# Varying a nanobody against an ASCH domain-containing protein

Target, an ASCH domain-containing protein: MFPEEAETKRSKNKPEDTVCQADSNKKSDRKLMIGDKMTPQELWNQYKRVNPNIGDSIDAWQFGAEPDQLAQLVLKGVKTATASAYDLYKVDNEPLPQKDSYDVILDSQNQAICIIQIIKVSVVPFKEVSDEHAFKEGEGDRSLTWWQDSHRKIFTQWFKDAALTFKEDSLIVLEEFRCVYPHLTNKSKNAIMD

Starting nanobody, numbered sequentially along the chain: QVQLVESGGALVQPGGSLRLSCAASGRSISGFSVRWYRQAPGKEREWVAYIKRGGTEILYEDSVKGRFTISRDDARNTVYLQMNSLKPEDTAVYYCAADILIPRGIFVYWGQGTQVTVSS

Predicted complex (target, then binder):
């Protein structure tokens, strides 16, 4: 048993290996997103002015895959849900997400894009995840089949890395949320031509 | 859950050197990838350097290549930024950020920053 096994097994197939690089050609992408250069603290402070009860502890994170695309879907109100594997919380010694908590969503450059509020947390077997949830995730063609295919692949690998076996009845943590800041106007939401 | 504290910022002359430290507490830095950022007064925060968990990938912003070196000492729970051949345009508050993949996504933690001033 080698000392590096636990660390390497988690890093080996996680989306981080594909999205954590700083590419020298990202200058054109940064120009296209020039209005998004904000730290989590700056965005949090702006929102705190309209909701002073959110406190000082900031949880800021990127989605594990396609963080730029998914952050934009959240900002636009298209993505209002996410999913994670229940059994991995104990493995990683992480608390479950909490209803009514607030999180800052980051892009791949760690710029703060928006703040979400968790409005519902549930735990269901993978095979019982609904087509309504898959639609709320806003990914791919928003179908349950697409969601199942993509998440089965991801969870199978992550369970294997944790010396666990993913099964169709493995428990999934479902979060529903809404983007609470910044608010896009109806004009901005309807400008989906791009 | 993890707290990061930067240190080593100082006033130096052009051409001088500094080593910044990013010390982690609360949990081990070994599972984290770490980035250095800097922010000059009135400017946007910009990325400077990156080191992947395990040290297997290192990247630099073009303007610091060959002058700055990022490294990690997981046993001491610390990441370093060695800055050589400092220029006045390197004057900024330097921040470290550490990220880790956990069940919900890639969580990112920032330090409070340390001031580097290169006198012209």
């Amino acid at each position: 048993m080698f000392p590096e096994e636990a660390e390497t097994k988690r890093s080996k197939n996680k989306p981080e290996d594909t999205v954590c690089q700083a590419d020298s050609n990202k200058k054109s992408d940064r120009k296209l997103m020039i209005g998004d250069k904000m730290t989590p603290q700056e965005l949090w402070n702006q929102y705190k002015r309209v909701n002073p009860n959110i406190g000082d502890s900031i949880d800021a994170w990127q989605f594990g895959a396609e963080p730029d695309q998914l952050a934009q879907l959240v900002l636009k109100g298209v993505k209002t849900a996410t999913a994670s594997a229940y059994d991995l919380y104990k493995v990683d010694n992480e608390p479950l997400p909490q209803k009514d908590s607030y999180d800052v969503i980051l892009d791949s450059q760690n710029q703060a894009i928006c703040i979400i509020q968790i409005i519902k947390v549930s735990v269901v077997p993978f095979k019982e995840v609904s087509d309504e949830h898959a639609f709320k995730e806003g990914e791919g063609d928003r179908s349950l089949t697409w969601w199942q295919d993509s998440h089965r692949k991801i969870f199978t690998q992550w369970f294997k890395d944790a010396a666990l076996t993913f099964k169709e009845d493995s428990l999934i943590v479902l979060e529903e949320f809404r983007c609470v800041y910044p608010h896009l106007t109806n004009k901005s939401k309807n400008a989906i031509m791009d | 859950q993890v707290q990061l504290v930067e240190s080593g910022g100082a006033l130096v002359q052009p051409g001088g050197s500094l080593r910044l430290s990013c010390a982690a507490s609360g949990r081990s830095i070994s599972g984290f990838s770490v980035r250095w950022y800097r922010q000059a007064p009135g400017k946007e925060r910009e990325w400077v350097a990156y080191i992947k968990r395990g040290g297997t990938e290192i990247l630099y912003e073009d303007s610091v290549k060959g002058r700055f070196t990022i490294s990690r000492d997981d046993a001491r729970n610390t990441v370093y930024l060695q800055m050589n051949s400092l220029k006045p345009e390197d004057t900024a508050v330097y921040y470290c950020a550490a990220d880790i993949l956990i069940p919900r996504g890639i969580f990112v933690y920032w330090g409070q920053g340390t001031q580097v001033t290169v006198s012209s």

All structures and binding effects here are computed predictions that only experiments could confirm.

## 1. Position 103

With threonine in place of Pro103 in CDR3, the design scores far below the starting nanobody, our first baseline. The proline rests against target Leu88, Tyr89 and Asp92, whereas the variant cannot be placed reliably. Proline's ring probably both fits this helical surface and holds the loop in shape.

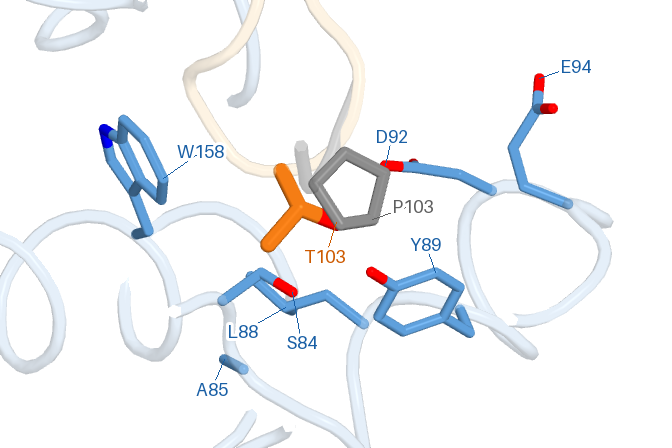
Threonine (orange) in place of nanobody Pro103 (gray), overlaid on the baseline pose, with target Leu88, Tyr89 and Asp92 in blue. Only one of the repeated predictions is pictured each time, with dashes for its possible hydrogen bonds; the description keeps to bonds found in a majority of the models.

## 2. Positions 100, 105 and 106

Leucine in place of Ile100, alanine in place of Gly105 and arginine in place of Ile106 make the modelled interaction much weaker. No dependable pose emerges. In the baseline, Ile100 has no steady partner, Gly105 grazes target Trp61, Gln62 and Gly64, and Ile106 hydrogen-bonds to target Gln62, backbone to backbone. Extra bulk may disturb that pairing, though no single change can be blamed.

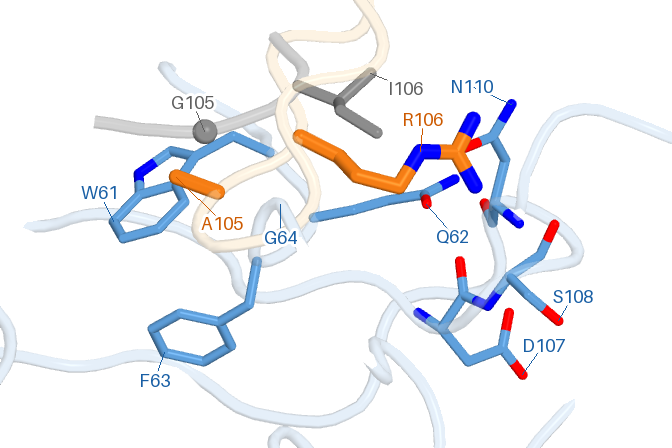
Alanine in place of Gly105 and arginine in place of Ile106, overlaid on the baseline pose near target Trp61 and Gln62.

## 3. Position 33

Tyrosine in place of Ser33 in CDR1 scores below the baseline. Neither side chain keeps contact with the target, but the nanobody shifts and its Trp110 stops packing against target Asn110. The larger ring's cost therefore seems indirect.

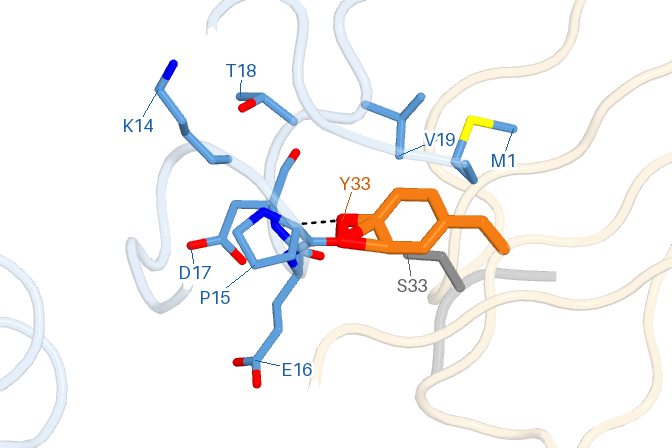
Tyrosine in place of Ser33, with target Pro15 and Glu16.

## 4. Positions 27, 59 and 104

This design has methionine in place of Arg27, tryptophan in place of Leu59 and methionine in place of Arg104, and it scores far below the baseline. Its placement is uncertain. Beforehand, Leu59 has no steady contact, Arg27 forms a salt bridge with target Glu94, and Arg104 pairs with target Asp103 and Glu175 while lying against Trp61, Tyr89 and Pro97. Methionine is long but uncharged, so lost charge pairing is a plausible cause.

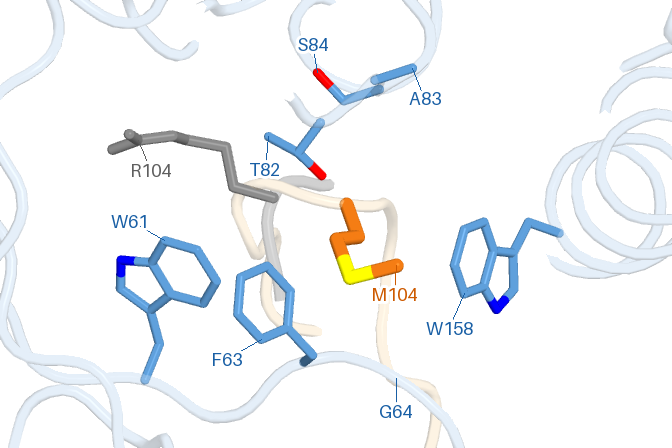
Methionine in place of Arg104, with target Trp61, Phe63 and Ser84.

## 5. Positions 106 and 108

With glycine in place of Ile106 and isoleucine in place of Val108, the modelled interaction gets much weaker. The original residues bond to the backbone of target Gln62 and Ala60, respectively, and Val108 also nestles against target Leu106 and Asn110. The variant has no trustworthy pose; glycine may loosen this strand-like stretch, or isoleucine may crowd it.

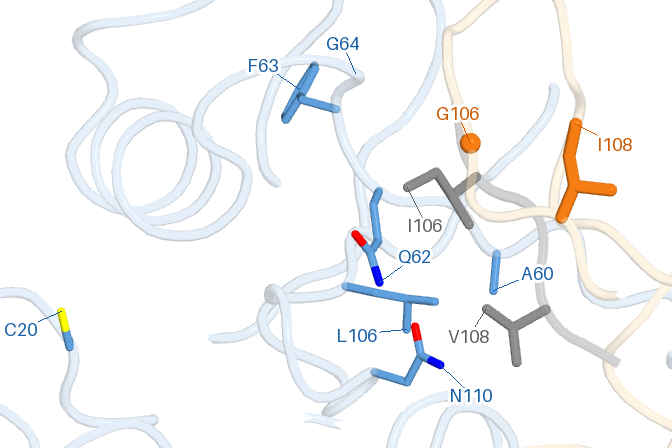
Glycine in place of Ile106 and isoleucine in place of Val108, with target Ala60, Gln62 and Leu106.

## 6. Positions 107 and 108

Arginine in place of Phe107 with alanine in place of Val108 scores about level with the baseline, which stays. Phenylalanine's packing against target Asp59 and Trp61 gives way to salt bridges with Asp59 and Glu94, while alanine only brushes valine's former partners. As the pose shifts, nanobody Asp99 gains a hydrogen bond to target Asn110, but nanobody Arg104 and Trp110 lose some packing. Gains and losses may cancel.

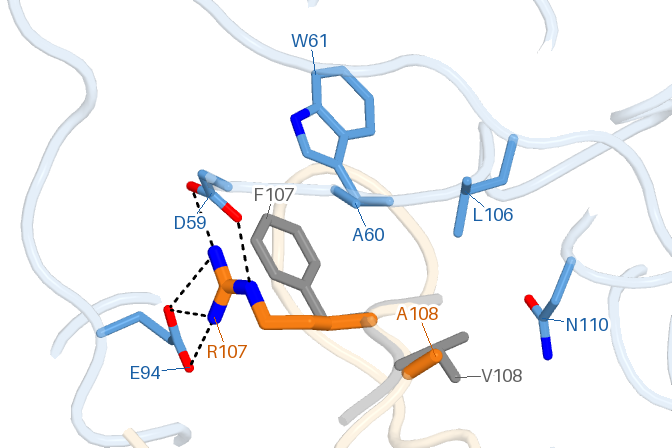
Arginine in place of Phe107 and alanine in place of Val108, with target Asp59, Glu94 and Leu106.

## 7. Positions 31, 52 and 103

Combining tyrosine in place of Gly31, tyrosine in place of Lys52 and isoleucine in place of Pro103 puts the design far below the baseline. It finds no convincing position on the target. Of the replaced residues, only proline has steady target contacts, so its loss is the natural suspect, although the tyrosines could contribute.

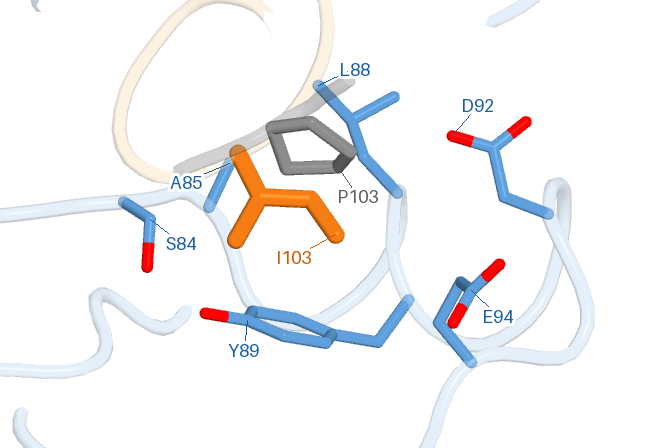
Isoleucine in place of Pro103, with target Leu88, Tyr89 and Asp92.

## 8. Positions 103 and 104

Leucine in place of Pro103 and methionine in place of Arg104 greatly weaken the modelled interaction, leaving its geometry unresolved. The loop gives up both the ring that meets target Leu88 and Tyr89 and the charge that pairs with target Asp103 and Glu175. Flexible hydrophobic side chains apparently cannot stand in for this combination.

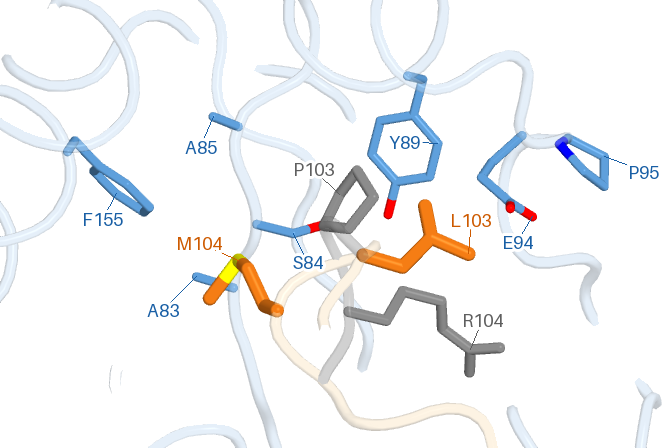
Leucine in place of Pro103 and methionine in place of Arg104, overlaid on the baseline pose near target Ser84, Tyr89 and Glu94.

## 9. Position 107

On its own, arginine in place of Phe107 scores above the baseline and is carried forward. It again trades packing on target Asp59 and Trp61 for salt bridges with Asp59 and Glu94, suggesting that this acidic patch prefers a positive charge. In the shifted nanobody, Leu101 reaches target Arg10 and Trp110 bonds to the backbone of target Asn110, while Arg27 and Arg104 leave target Glu94 and Tyr89, respectively.

Design 6 differs only by its alanine at 108, so shortening Val108 is what offsets the gain there.

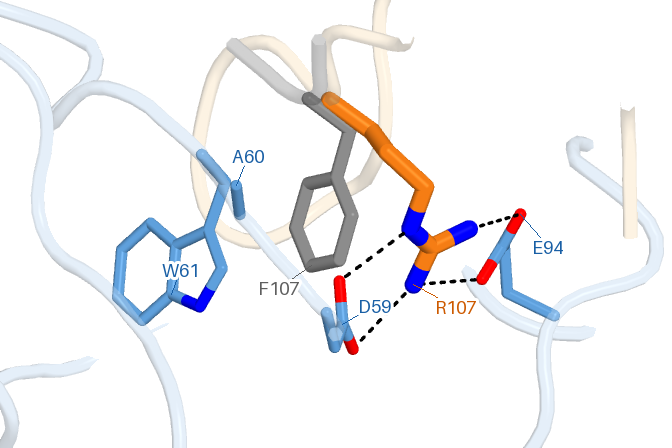
Arginine in place of Phe107, with target Asp59, Trp61 and Glu94.

## 10. Positions 104, 107 and 108

With tryptophan in place of Arg104, serine in place of Arg107 and isoleucine in place of Val108, the design scores far below the new baseline. No reliable complex is predicted. Neither tryptophan nor serine can keep the arginines' salt bridges to target Asp103, Glu175, Asp59 and Glu94, which likely matters; isoleucine may also fit poorly against target Leu106.

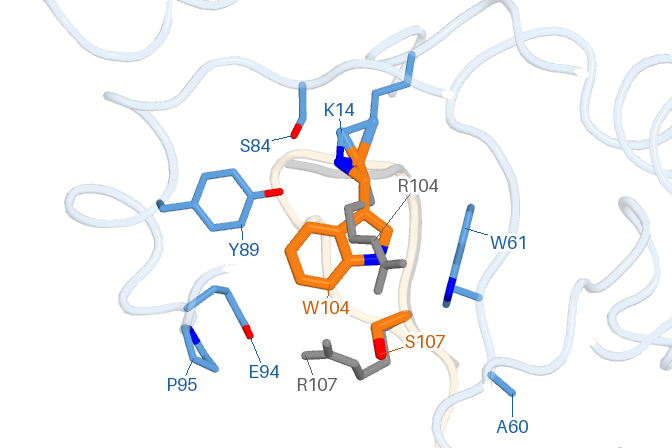
Tryptophan in place of Arg104 and serine in place of Arg107, with target Trp61, Tyr89 and Glu94.

## 11. Positions 50 and 57

In CDR2, arginine in place of Tyr50 and glutamine in place of Glu57 make the modelled interaction weaker. Tyrosine's hydrogen bond to target Glu16 is exchanged for salt bridges with Glu4 and Glu16. Glutamine lies against target Asp17, whereas glutamate skims target Lys14. The pose moves, but these seemingly favorable contacts do not explain the decline.

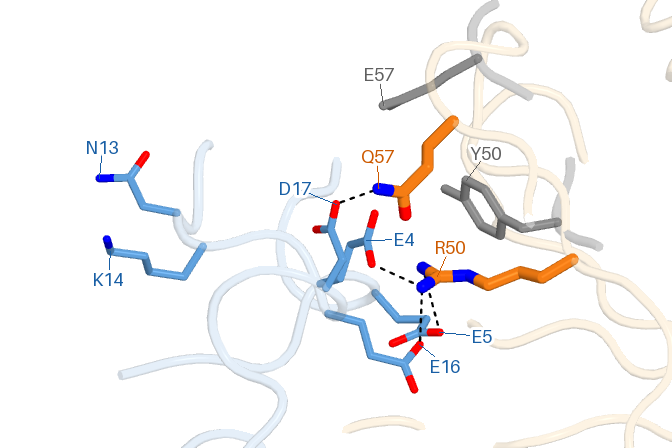
Arginine in place of Tyr50 and glutamine in place of Glu57, with target Glu4, Glu16 and Asp17.

## 12. Positions 101, 102 and 104

Aspartate in place of Leu101, lysine in place of Ile102 and leucine in place of Arg104 together score below the baseline. Position 101 loses its packing against target Arg10, while lysine adds a salt bridge to the existing contact with target Glu94. Leucine at 104 touches target Trp61 and Glu175 but cannot pair with the acidic groups there. The losses appear to outweigh the added bridge.

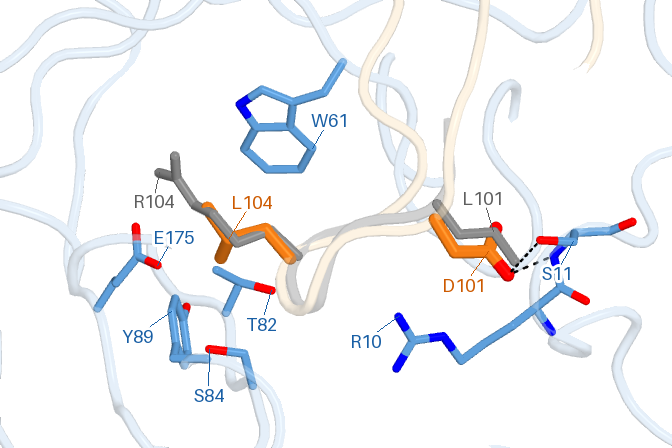
Aspartate in place of Leu101 and leucine in place of Arg104, with target Arg10, Trp61 and Glu175.

## 13. Positions 35 and 52

With serine in place of Arg35 and asparagine in place of Lys52, the modelled interaction gets stronger, and this design becomes the baseline. The old side chains only graze target Cys20 and Glu16, and the new ones have no steady partners. The benefit may come from a shift that brings nanobody Ile102 against target Trp61.

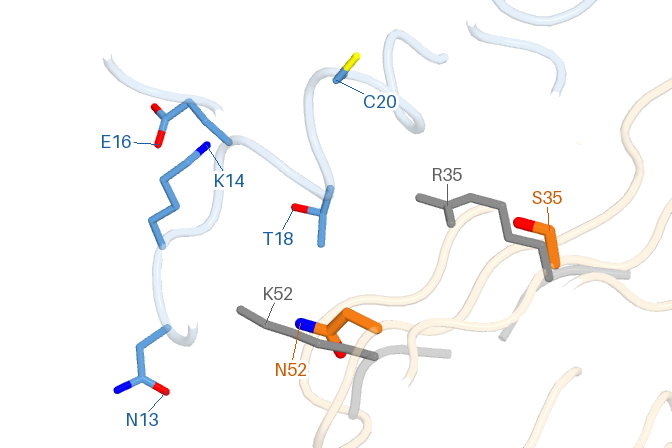
Serine in place of Arg35 and asparagine in place of Lys52, with target Glu16 and Cys20.

## 14. Positions 35, 53 and 99

Arginine in place of Ser35, lysine in place of Arg53 and glutamate in place of Asp99 score above the baseline, and all are kept. The restored Arg35 now rests on target Pro15. Position 53 gives up a hydrogen bond to the backbone of target Ser11 for a glancing contact with Glu7, and position 99 retains its hydrogen bond to target Asn110. Nanobody Tyr37 also gains a bond to the backbone of target Gln109. The adjusted pose may fit better, but the changes cannot be credited separately.

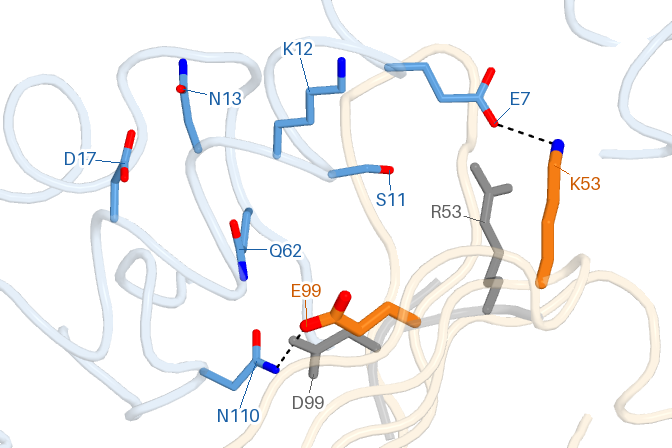
Lysine in place of Arg53 and glutamate in place of Asp99, with target Glu7, Ser11 and Asn110.

## 15. Positions 59, 102 and 103

A design with asparagine in place of Leu59, valine in place of Ile102 and glycine in place of Pro103 scores below the baseline. Position 59 moves from target Pro15 and Glu16 to Lys14, while valine keeps isoleucine's partners and adds target Asp92. Glycine's backbone bonds to that aspartate, but proline's broad packing is gone. Despite new contacts elsewhere, nanobody Arg104 loses target Asp59 and Pro97, perhaps reflecting a looser loop.

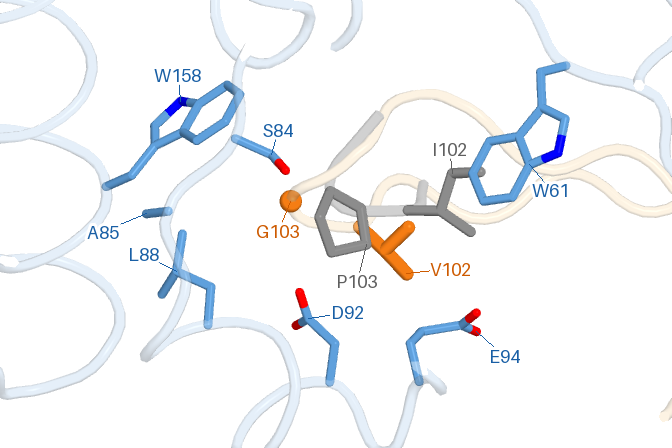
Valine in place of Ile102 and glycine in place of Pro103, with target Trp61, Leu88 and Asp92.

## 16. Positions 53, 99 and 103

Tryptophan in place of Lys53, arginine in place of Glu99 and isoleucine in place of Pro103 leave the modelled interaction far weaker. The new contacts cannot be trusted. Lys53 hardly meets target Glu7, so likelier causes are the charge reversal beside target Asn110 and the loss of proline against target Leu88 and Tyr89.

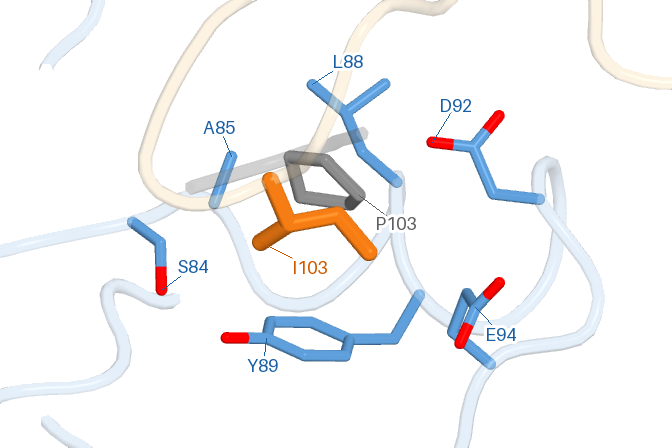
Isoleucine in place of Pro103, with target Leu88, Tyr89 and Glu94.

## What the predictions favor

Design 14 is the best overall and scores far above the start. It carries asparagine in place of Lys52, lysine in place of Arg53, glutamate in place of Asp99 and arginine in place of Phe107.

Final nanobody: QVQLVESGGALVQPGGSLRLSCAASGRSISGFSVRWYRQAPGKEREWVAYINKGGTEILYEDSVKGRFTISRDDARNTVYLQMNSLKPEDTAVYYCAAEILIPRGIRVYWGQGTQVTVSS

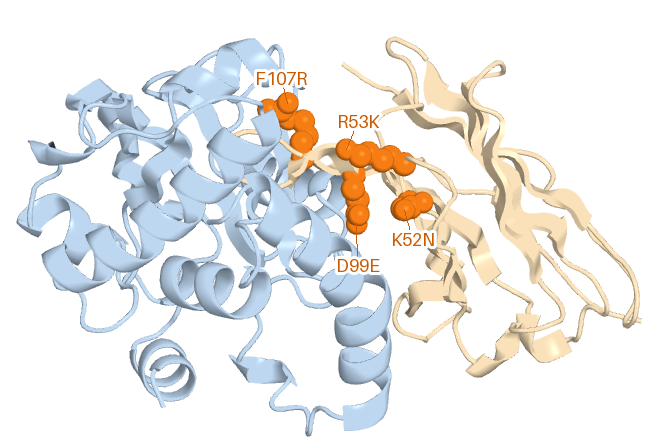
The final complex, with the target pale blue, the nanobody pale orange and side chains that differ from the start as orange spheres.

The predictions favor a CDR3 that brings positive charge to the acidic residues around target Trp61. Nanobody Arg104 pairs with target Asp59, Asp103 and Glu175, and nanobody Arg107 with target Asp59 and Glu94. Around these, the loop does best with nonpolar side chains: Leu101, Ile102, the rigid Pro103 against the target's helix, and Ile106 and Val108, whose backbones bond to target Gln62 and Ala60.

The nanobody's aromatic Tyr37 and Trp110 join its Glu99 in hydrogen-bonding to target Asn110. Its Glu44 pairs with target Lys37, and its Arg35, Tyr50 and Leu59 gather around target Pro15.

The predictions disfavor threonine at nanobody position 103, tyrosine at 33 and alanine at 108. More broadly, every design replacing Pro103, Arg104 or Ile106 scores lower, although most carry other changes too. An added salt bridge does not guarantee stronger predicted binding, so each change is best judged by its effect on the whole interface.